# Reviewing antibody mutations against a Cro/CI family transcriptional regulator

The target, a Cro/CI family transcriptional regulator from Betaproteobacteria: MVRSHLVELMRRHYLKATELARLANVNRSTVAALTRDRATRVDLSALERICTVLGCGLGDLLEIVPDEPRQNDNPPTARAT

The starting Fv, its residues prefixed H: or L: and numbered sequentially along each chain: VH: EVQLVESGGVVVQPGGSLRLSCAASGFTISDYEMSWVRQAPGKGLEWVSLITALEDNKYYADSVKGRFTISRDNSKNSLYLQMSSLRAEDTALYYCASRQFRVSGGIYIYTYVWGKGTTVTVSS VL: DIQMTQSPSSLSASVGDRVTITCQASQVISDFLNWYQQKPGKAPKLLIYDATKLQTGVPSRFSGSGSGTDFTFTISSLQPEDIATYYCQQFYDLPLTFGPGTKVDIK

The two are predicted to dock like this:
């Protein structure tokens, strides 16, 4: 999954979501979706403008992380060393 | 080479007003978060106020809200603290401080500068 | 507001001793914590940022650990020049708040 670091970056700047949307000229809904890790599609130029305002690279804003494990009754425990 | 120099600290009566100044040299404050931090004699550090780099949003400790106003003048490369309705508990050494925060290649980069402080004494 | 506490309020140790100072936040602050050193008559100096990261130019005997609410600052081998007061400071939320400080002396 893709995790957004937008909340952390805004917090380090003491920047509200509405202020970021205005400075980056992006819709508030785009900022909101990124803060909740719910974005499935994002305009590349919007990402560029957000990163420019925050002074970061795209890889600082977005990170690929492992998906959450599926819940099951008996998780895998077998291993060999 | 990089420096913050505070001035304007004096003895003032309770209820009085005072303006502190902080002049920056060797860097331009317009891109920096700027803060006032105070320290009463023999006591710890207390954050007083902050003005943000991106929006010039102003924030205050509860103990000074409504009485103190932070501002900056980028053309003079200077930070200010306007203090009013001064109380004995405002007696302290007042530091000016700056922080620049950037991210480069996953690395957080901080630049911190502190002044040497200016003393405010609120006394009858 | 986020209240910060520190323990101990003061300590004395011998040169070469390991010194440990703890700091606790009244709510979860992730790693938004700095450690400052202040010598008498001087401005504070940043030693550790983001709870664990050593500031450039700071000796490697200084370290920080923790995340969330509980943080530890360590001097692995106390030196005479480390006599100072040490403050933690959260920058997670405004207003910013400092711990009350820990005074470190040589016995």
């Amino acid at each position: 999954m893709v995790r957004s670091h937008l909340v952390e970056l805004m917090r380090r700047h003491y920047l509200k979501a509405t202020e970021l949307a205005r400075l980056a000229n992006v819709n508030r809904s785009t900022v909101a979706a990124l803060t909740r890790d719910r974005a499935t599609r994002v305009d590349l130029s919007a990402l560029e403008r957000i990163c420019t305002v925050l002074g970061c690279g795209l890889g600082d804003l977005l990170e690929i992380v492992p998906d959450e494990p599926r819940q099951n009754d008996n998780p895998p425990t077998a291993r060999a060393t | 080479e990089v420096q913050l120099v505070e001035s304007g600290g004096v003895v003032v009566q309770p209820g009085g007003s005072l303006r502190l100044s902080c002049a920056a040299s060797g860097f331009t404050i317009s891109d920096y978060e700027m803060s006032w931090v105070r320290q009463a004699p023999g006591k710890g550090l207390e954050w007083v106020s902050l003005i943000t780099a991106l929006e010039d949003n102003k924030y205050y400790a509860d103990s000074v809200k409504g009485r103190f106003t932070i501002s900056r003048d980028n053309s003079k490369n200077s930070l200010y603290l306007q203090m009013s309705s001064l109380r004995a508990e405002d007696t302290a050494l007042y530091y000016c401080a700056s922080r620049q925060f950037r991210v480069s290649g996953g690395i957080y980069i901080y630049t911190y500068v502190w002044g040497k402080g200016t003393t405010v004494t609120v006394s009858s | 507001d986020i209240q910060m506490t520190q323990s101990p309020s003061s300590l004395s140790a011998s040169v070469g001793d390991r010194v440990t100072i703890t700091c606790q936040a009244s709510q979860v602050i992730s790693d938004f914590l700095n450690w400052y050193q202040q010598k008498p008559g001087k401005a504070p100096k940043l030693l550790i940022y983001d709870a664990t990261k050593l500031q450039t130019g700071v000796p490697s005997r200084f370290s920080g650990s923790g995340s969330g609410t509980d943080f530890t600052f360590t001097i692995s081998s106390l030196q005479p020049e480390d006599i100072a007061t040490y403050y933690c400071q959260q920058f997670y939320d405004l207003p910013l708040t400092f711990g009350p400080g820990t005074k470190v002396d040589i016995k």

All structures and binding effects described here are computed, and none is measured.

## L:Phe32Trp

L:Phe32Trp leaves predicted affinity essentially unchanged, so the starting design remains the incumbent. In CDR-L1, the phenylalanine lies against target Arg11 and Arg12, and the larger indole also reaches Glu8. H:Gly105 gains a backbone hydrogen bond to target Asp60, but losses elsewhere, including the L:Asp31 salt bridge to Arg12, may offset these gains.

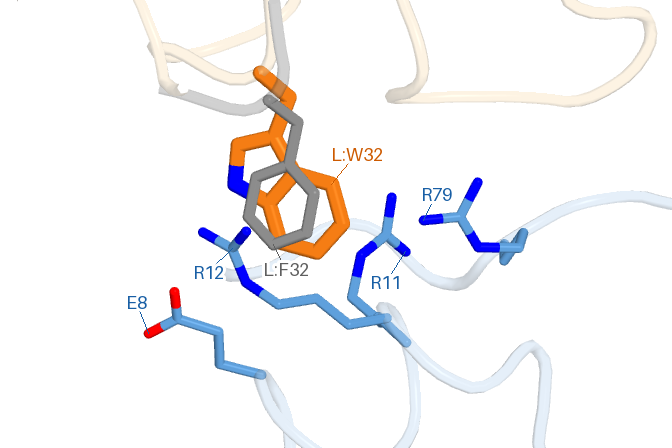
L:Phe32Trp is shown with the old side chain gray, the new one orange, and target Glu8, Arg11, Arg12 and Arg79 blue. Throughout, dashed lines are the polar contacts of just the one model drawn; some don't hold up in repeat predictions, and the text doesn't count them.

## H:Leu50Phe + L:Phe32Glu

H:Leu50Phe + L:Phe32Glu scores far below the incumbent and is dropped. The candidate cannot be placed reliably on the target, so its contacts are unknown. H:Leu50 in CDR-H2 only grazes target Tyr14, and a phenylalanine might crowd that spot, while the glutamate removes the ring supporting target Arg11 and Arg12.

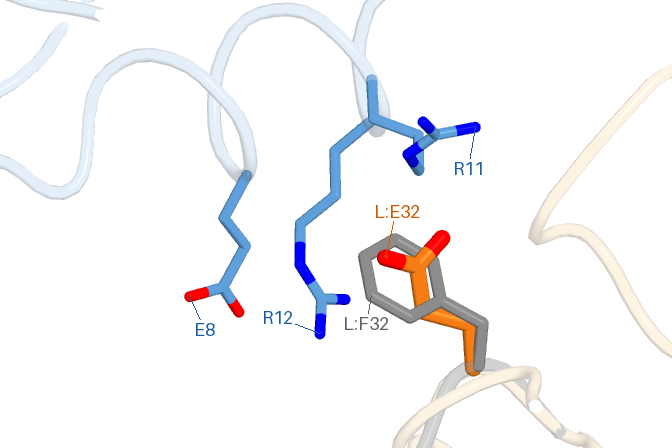
L:Phe32Glu is overlaid on the incumbent's pose beside target Glu8, Arg11 and Arg12.

## H:Leu50Val + H:Phe101Arg

With H:Leu50Val + H:Phe101Arg, predicted affinity decreases sharply, and the incumbent stays. No dependable bound structure emerges. H:Phe101 in CDR-H3 nestles against target Leu9, Arg12 and His13, so an arginine could bring positive charge unfavorably close to Arg12. The effect of the shorter valine cannot be separated out.

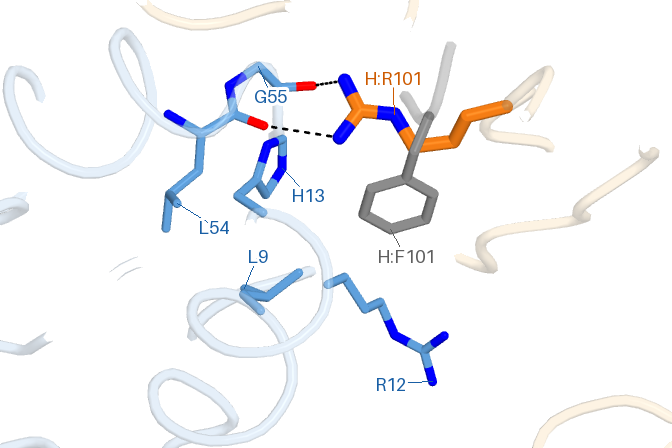
H:Phe101Arg appears with target Leu9, Arg12, His13, Leu54 and Gly55.

## L:Phe32Asp

L:Phe32Asp is predicted to bind far worse and is discarded. This mutation alone is enough to leave the binding mode uncertain. An acid might seem a natural partner for target Arg11 and Arg12, but their flat guanidinium groups and long aliphatic stems also suit an aromatic face. Losing that face, perhaps with repulsion from target Glu8, could explain both acidic candidates.

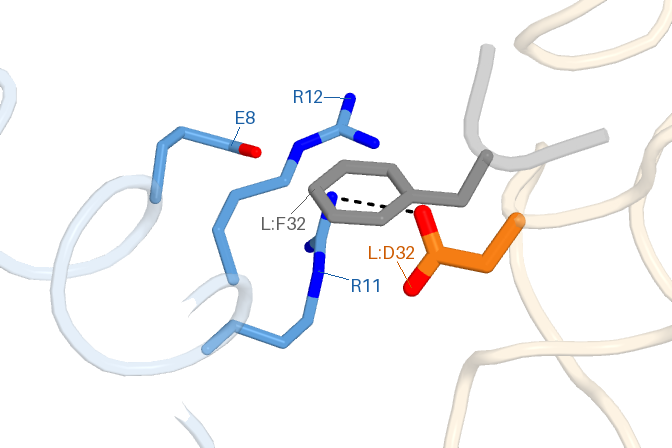
L:Phe32Asp is drawn with target Glu8, Arg11 and Arg12.

## H:Leu54Asp + H:Gly106Arg

H:Leu54Asp + H:Gly106Arg scores below the incumbent and is not kept. In CDR-H2, H:Leu54 covers target His13 and Leu15, whereas aspartate only skims the hydrophobic Leu15, Leu23 and Val53. Nearby H:Asn57 also loses its hydrogen bond to target Glu19.

In CDR-H3, the arginine keeps the glycine's backbone hydrogen bond to target Asp60, reaches His5, bonds to the Gly59 backbone and forms a salt bridge with Glu63. The CDR-H2 losses plausibly outweigh these gains, though neither mutation is tested alone.

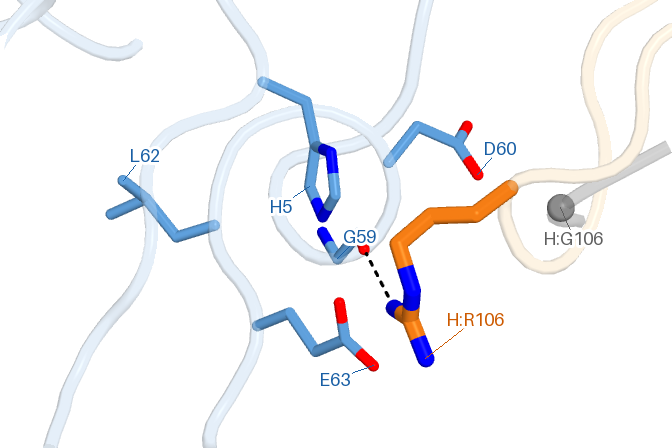
H:Gly106Arg is shown among target His5, Gly59, Asp60, Leu62 and Glu63.

## L:Leu94Met

L:Leu94Met is predicted to improve binding, and this candidate becomes the incumbent. Both side chains rest against target Tyr14 from CDR-L3, so the contacts do not explain the gain. Flexible, unbranched methionine may simply fit the ring more closely.

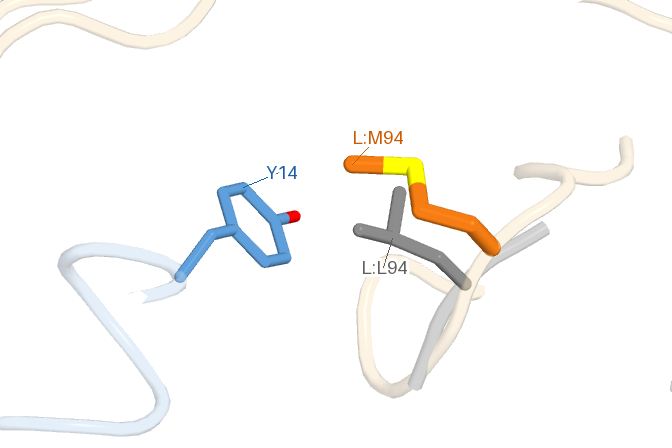
L:Leu94Met appears beside target Tyr14.

## L:Asp50Trp

Predicted affinity decreases steeply with L:Asp50Trp, which is rejected. The CDR-L2 aspartate forms a salt bridge with target Arg12, and with tryptophan there the complex has no reliable arrangement. Lost charge pairing, added bulk or both may be responsible: a ring suits Arg12 from L:32 but apparently not from this side.

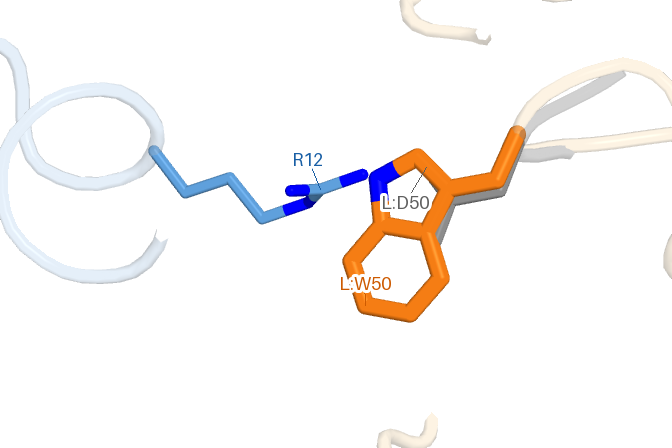
L:Asp50Trp is superimposed on the incumbent's pose next to target Arg12.

## H:Glu33Tyr + H:Glu55Tyr

H:Glu33Tyr + H:Glu55Tyr is predicted to impair binding, so the incumbent holds. In CDR-H1, H:Tyr33 keeps the glutamate's contact with target Tyr14 and adds a hydrogen bond to His13. In CDR-H2, H:Glu55 pairs with target Arg22 and touches Leu23, but also lies against the like-charged Glu19. Its replacement retains only Leu23. The lost salt bridge or the bulk of either ring could be the cost, and the contacts do not settle which.

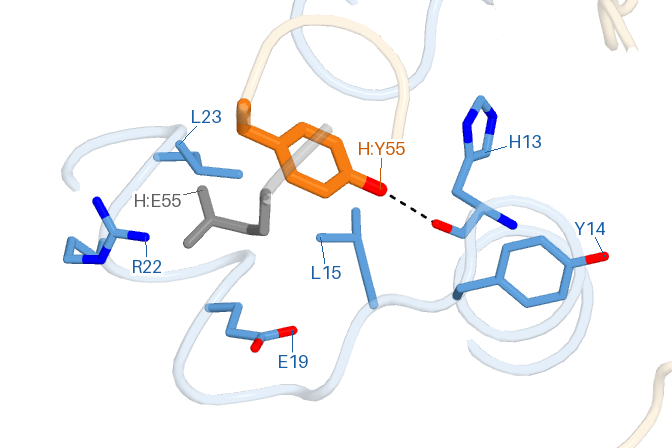
H:Glu55Tyr is drawn with target His13, Tyr14, Leu15, Glu19, Arg22 and Leu23.

## H:Glu55Phe + H:Val103Pro

H:Glu55Phe + H:Val103Pro scores far below the incumbent and is set aside. Neither new residue keeps a consistent hold on the target. The H:Glu55 contacts disappear, as do those of H:Val103 in CDR-H3 with target Cys56 and Asp60. Proline may distort that loop, although an aromatic residue at H:55 is again a possible contributor.

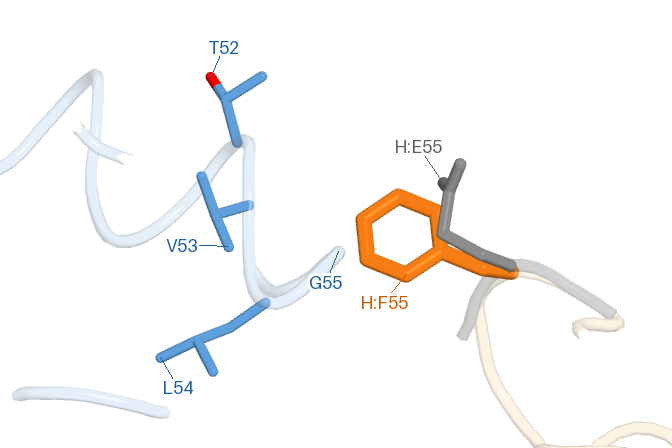
H:Glu55Phe is shown with the old binder overlaid on the new pose, near target Thr52, Val53, Leu54 and Gly55.

## H:Glu55Ala + H:Phe101Leu

H:Glu55Ala + H:Phe101Leu scores about level with the incumbent and is not adopted. Alanine still touches target Glu19, shedding the charge conflict along with the Arg22 salt bridge and the Leu23 contact. Leucine holds target Arg12 and His13 but does not reach Leu9. Unless the mutations mask each other, neither that salt bridge nor a ring at H:101 seems essential.

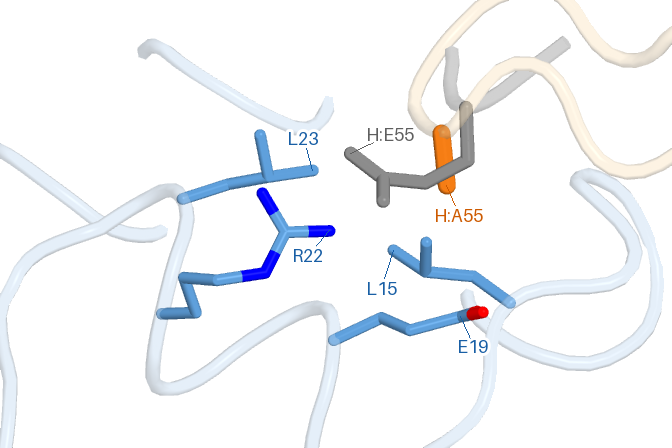
H:Glu55Ala appears with target Leu15, Glu19, Arg22 and Leu23.

## H:Glu55Ala + L:Phe32Trp

Predicted affinity increases with H:Glu55Ala + L:Phe32Trp, and both mutations join L:Leu94Met in the incumbent. Alanine again gives up target Arg22 while removing the charge beside Glu19, and tryptophan offers Arg11 and Arg12 a broader aromatic face. H:Tyr108 loses touch with target Leu9. Reduced repulsion and fuller arginine coverage may work together, but each mutation has appeared in a neutral candidate, so neither earns the credit alone.

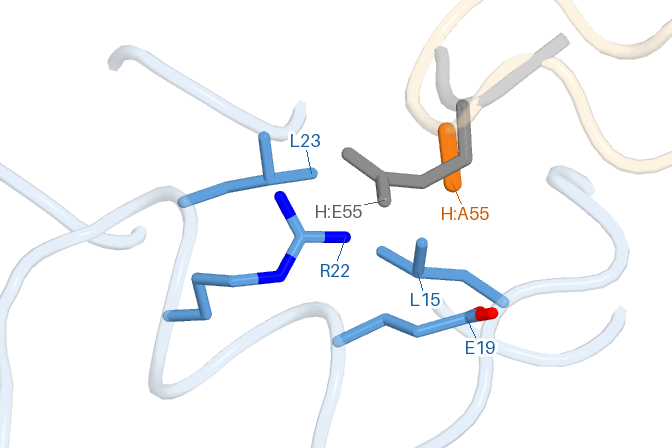
H:Glu55Ala is seen alongside target Leu15, Glu19, Arg22 and Leu23.

## H:Phe101Leu + H:Gly106Leu

H:Phe101Leu + H:Gly106Leu is predicted to bind better, and both mutations are carried forward. H:Leu101 meets target Arg12 and His13, just as the phenylalanine does in this background. H:Leu106 preserves the backbone hydrogen bond to target Asp60 and lays a side chain across His5, Asp60 and Glu63.

Nearby, H:Tyr108 regains target Leu9 but loses its hydrogen bond to Glu8, and H:Val103 leaves Cys56. The added surface at H:106 is a plausible source of the gain, though no candidate isolates it.

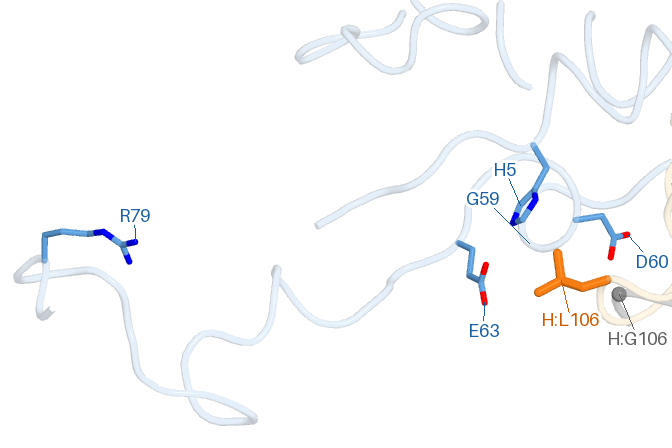
H:Gly106Leu is drawn with target His5, Gly59, Asp60, Glu63 and Arg79.

## H:Ser104Val + L:Tyr92Trp

H:Ser104Val + L:Tyr92Trp makes no clear difference to predicted affinity, and the incumbent stands. Either residue at H:104 in CDR-H3 merely brushes target Asp60. In CDR-L3, tryptophan adds some contact with target Arg11, but the hydrogen bond to that residue comes from the L:92 backbone and survives the swap, which may explain the tolerance.

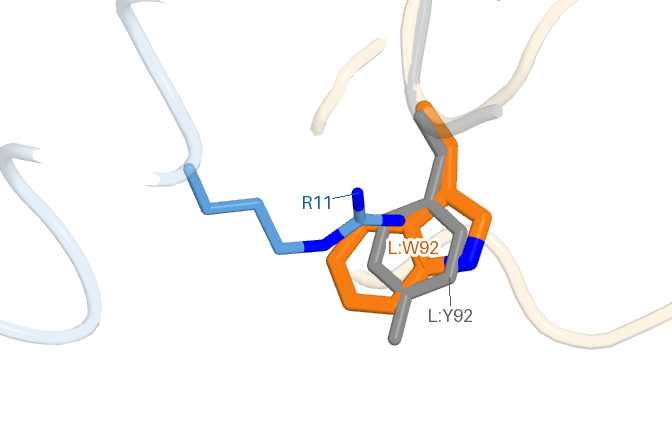
L:Tyr92Trp is shown beside target Arg11.

## L:Phe91Asp

L:Phe91Asp is predicted to impair binding severely and is dropped. The CDR-L3 phenylalanine bonds to target Tyr14 through its backbone, and aspartate also finds a hydrogen bond there. However, H:Arg99 in CDR-H3 switches from the target's Arg12 backbone to Tyr14, and L:Asp31 loses its salt bridge with Arg12. The ring probably helps position its neighbors in a way that a small, charged residue cannot.

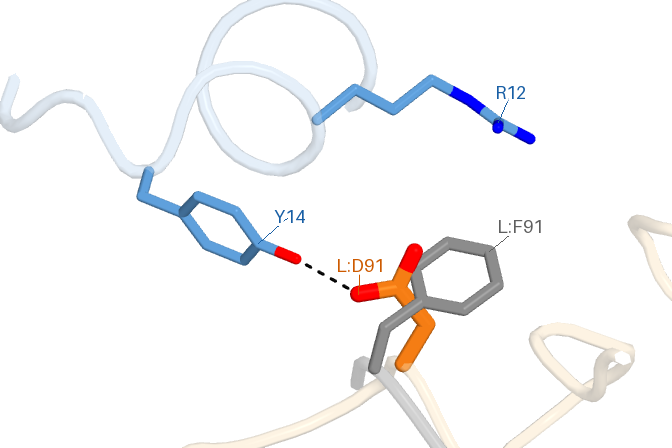
L:Phe91Asp appears with target Arg12 and Tyr14.

## H:Thr52Val + L:Asp31Asn

H:Thr52Val + L:Asp31Asn scores far below the incumbent, which is retained. Both mutations preserve size while changing chemistry. In CDR-L1, neutral asparagine trades the salt bridge with target Arg12 for a glancing contact. In CDR-H2, valine still meets target Tyr14 but lacks the threonine hydroxyl, and H:Leu54 comes away from His13 and Leu15. Either disruption could matter, and new H:Val103 contacts with target Gly55 and Cys56 do not compensate.

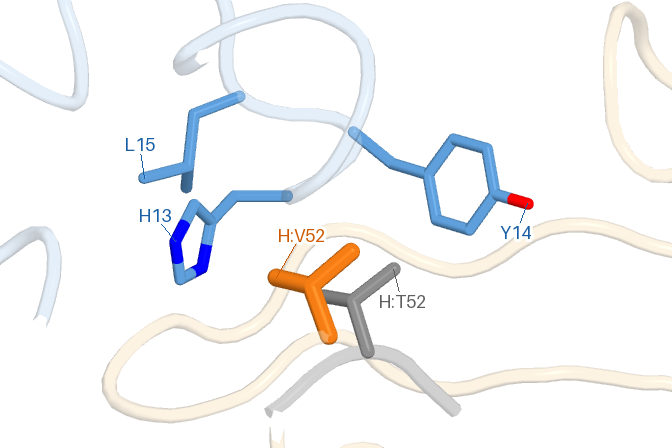
H:Thr52Val is drawn near target His13, Tyr14 and Leu15.

## H:Leu106Phe + H:Tyr108Gln

With H:Leu106Phe + H:Tyr108Gln, predicted affinity decreases, and neither CDR-H3 mutation is kept. Phenylalanine extends the leucine's footprint to target Gly59 and Leu62 but forfeits the backbone hydrogen bond to Asp60. Where H:Tyr108 spans target Glu8, Leu9 and Arg12, glutamine reaches only Arg12. Wider coverage at H:106 apparently fails to repay these losses.

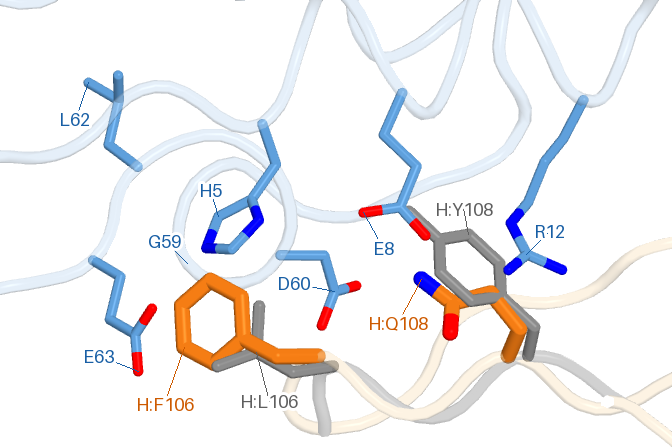
H:Leu106Phe + H:Tyr108Gln is shown with target His5, Glu8, Arg12, Gly59, Asp60, Leu62 and Glu63.

## H:Thr52Ile + L:Trp32Tyr

H:Thr52Ile + L:Trp32Tyr is predicted to bind much worse, leaving the incumbent in place. Isoleucine keeps target Tyr14 and adds Leu15, but H:Leu54 loses His13 and Leu15, as it does in the H:Val52 candidate. This recurrence suggests that threonine helps shape CDR-H2. Meanwhile, L:Tyr32 holds target Arg11 without Arg12, and L:Phe91 loses its backbone bond to Tyr14, so either mutation may be responsible.

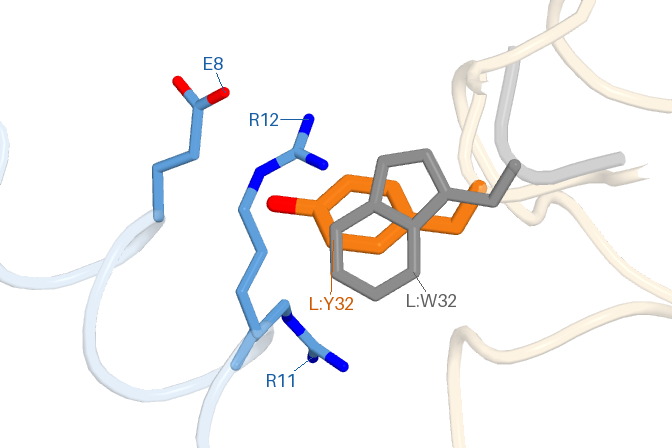
L:Trp32Tyr appears with target Glu8, Arg11 and Arg12.

## H:Glu55Ala + H:Phe101Leu + H:Gly106Leu + L:Phe32Trp + L:Leu94Met

The best design carries these five mutations, has a confidently modelled interface and is predicted to bind far better than the starting Fv.

Its sequence: VH: EVQLVESGGVVVQPGGSLRLSCAASGFTISDYEMSWVRQAPGKGLEWVSLITALADNKYYADSVKGRFTISRDNSKNSLYLQMSSLRAEDTALYYCASRQLRVSGLIYIYTYVWGKGTTVTVSS VL: DIQMTQSPSSLSASVGDRVTITCQASQVISDWLNWYQQKPGKAPKLLIYDATKLQTGVPSRFSGSGSGTDFTFTISSLQPEDIATYYCQQFYDMPLTFGPGTKVDIK

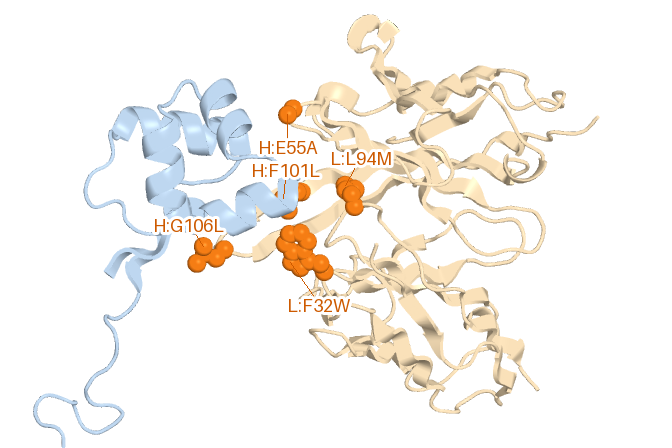
The whole final complex is shown with the target pale blue, the binder pale orange and the mutated side chains as orange spheres.

## What this target wants from a binder

The predictions favor an interface built around target Arg12 and Tyr14. Arg12 is best served by acids at L:31 and L:50, a broad aromatic face at L:32 that also covers Arg11, and hydrophobic support from H:Leu101 and H:Tyr108. H:Tyr110 hydrogen-bonds to it, and H:Arg99 holds its backbone. Around Tyr14, the preferred residues are methionine at L:94, threonine at H:52 and phenylalanine at L:91.

At the edges, the favored combination places H:Leu54 over target His13 and Leu15, a small neutral residue at H:55 beside Glu19, and H:Leu106 across His5 and Glu63 with its backbone bonded to Asp60.

Single mutations argue against aspartate at L:32 or L:91 and tryptophan at L:50. Paired mutations argue, less certainly, against neutralizing L:Asp31, introducing charge at H:54 or H:101, making H:52 purely hydrophobic, placing a ring at H:55 or proline at H:103, and removing the H:Tyr108 ring. Extra contacts alone are a poor guide, since several candidates gain them while disturbing established ones and are predicted to bind worse.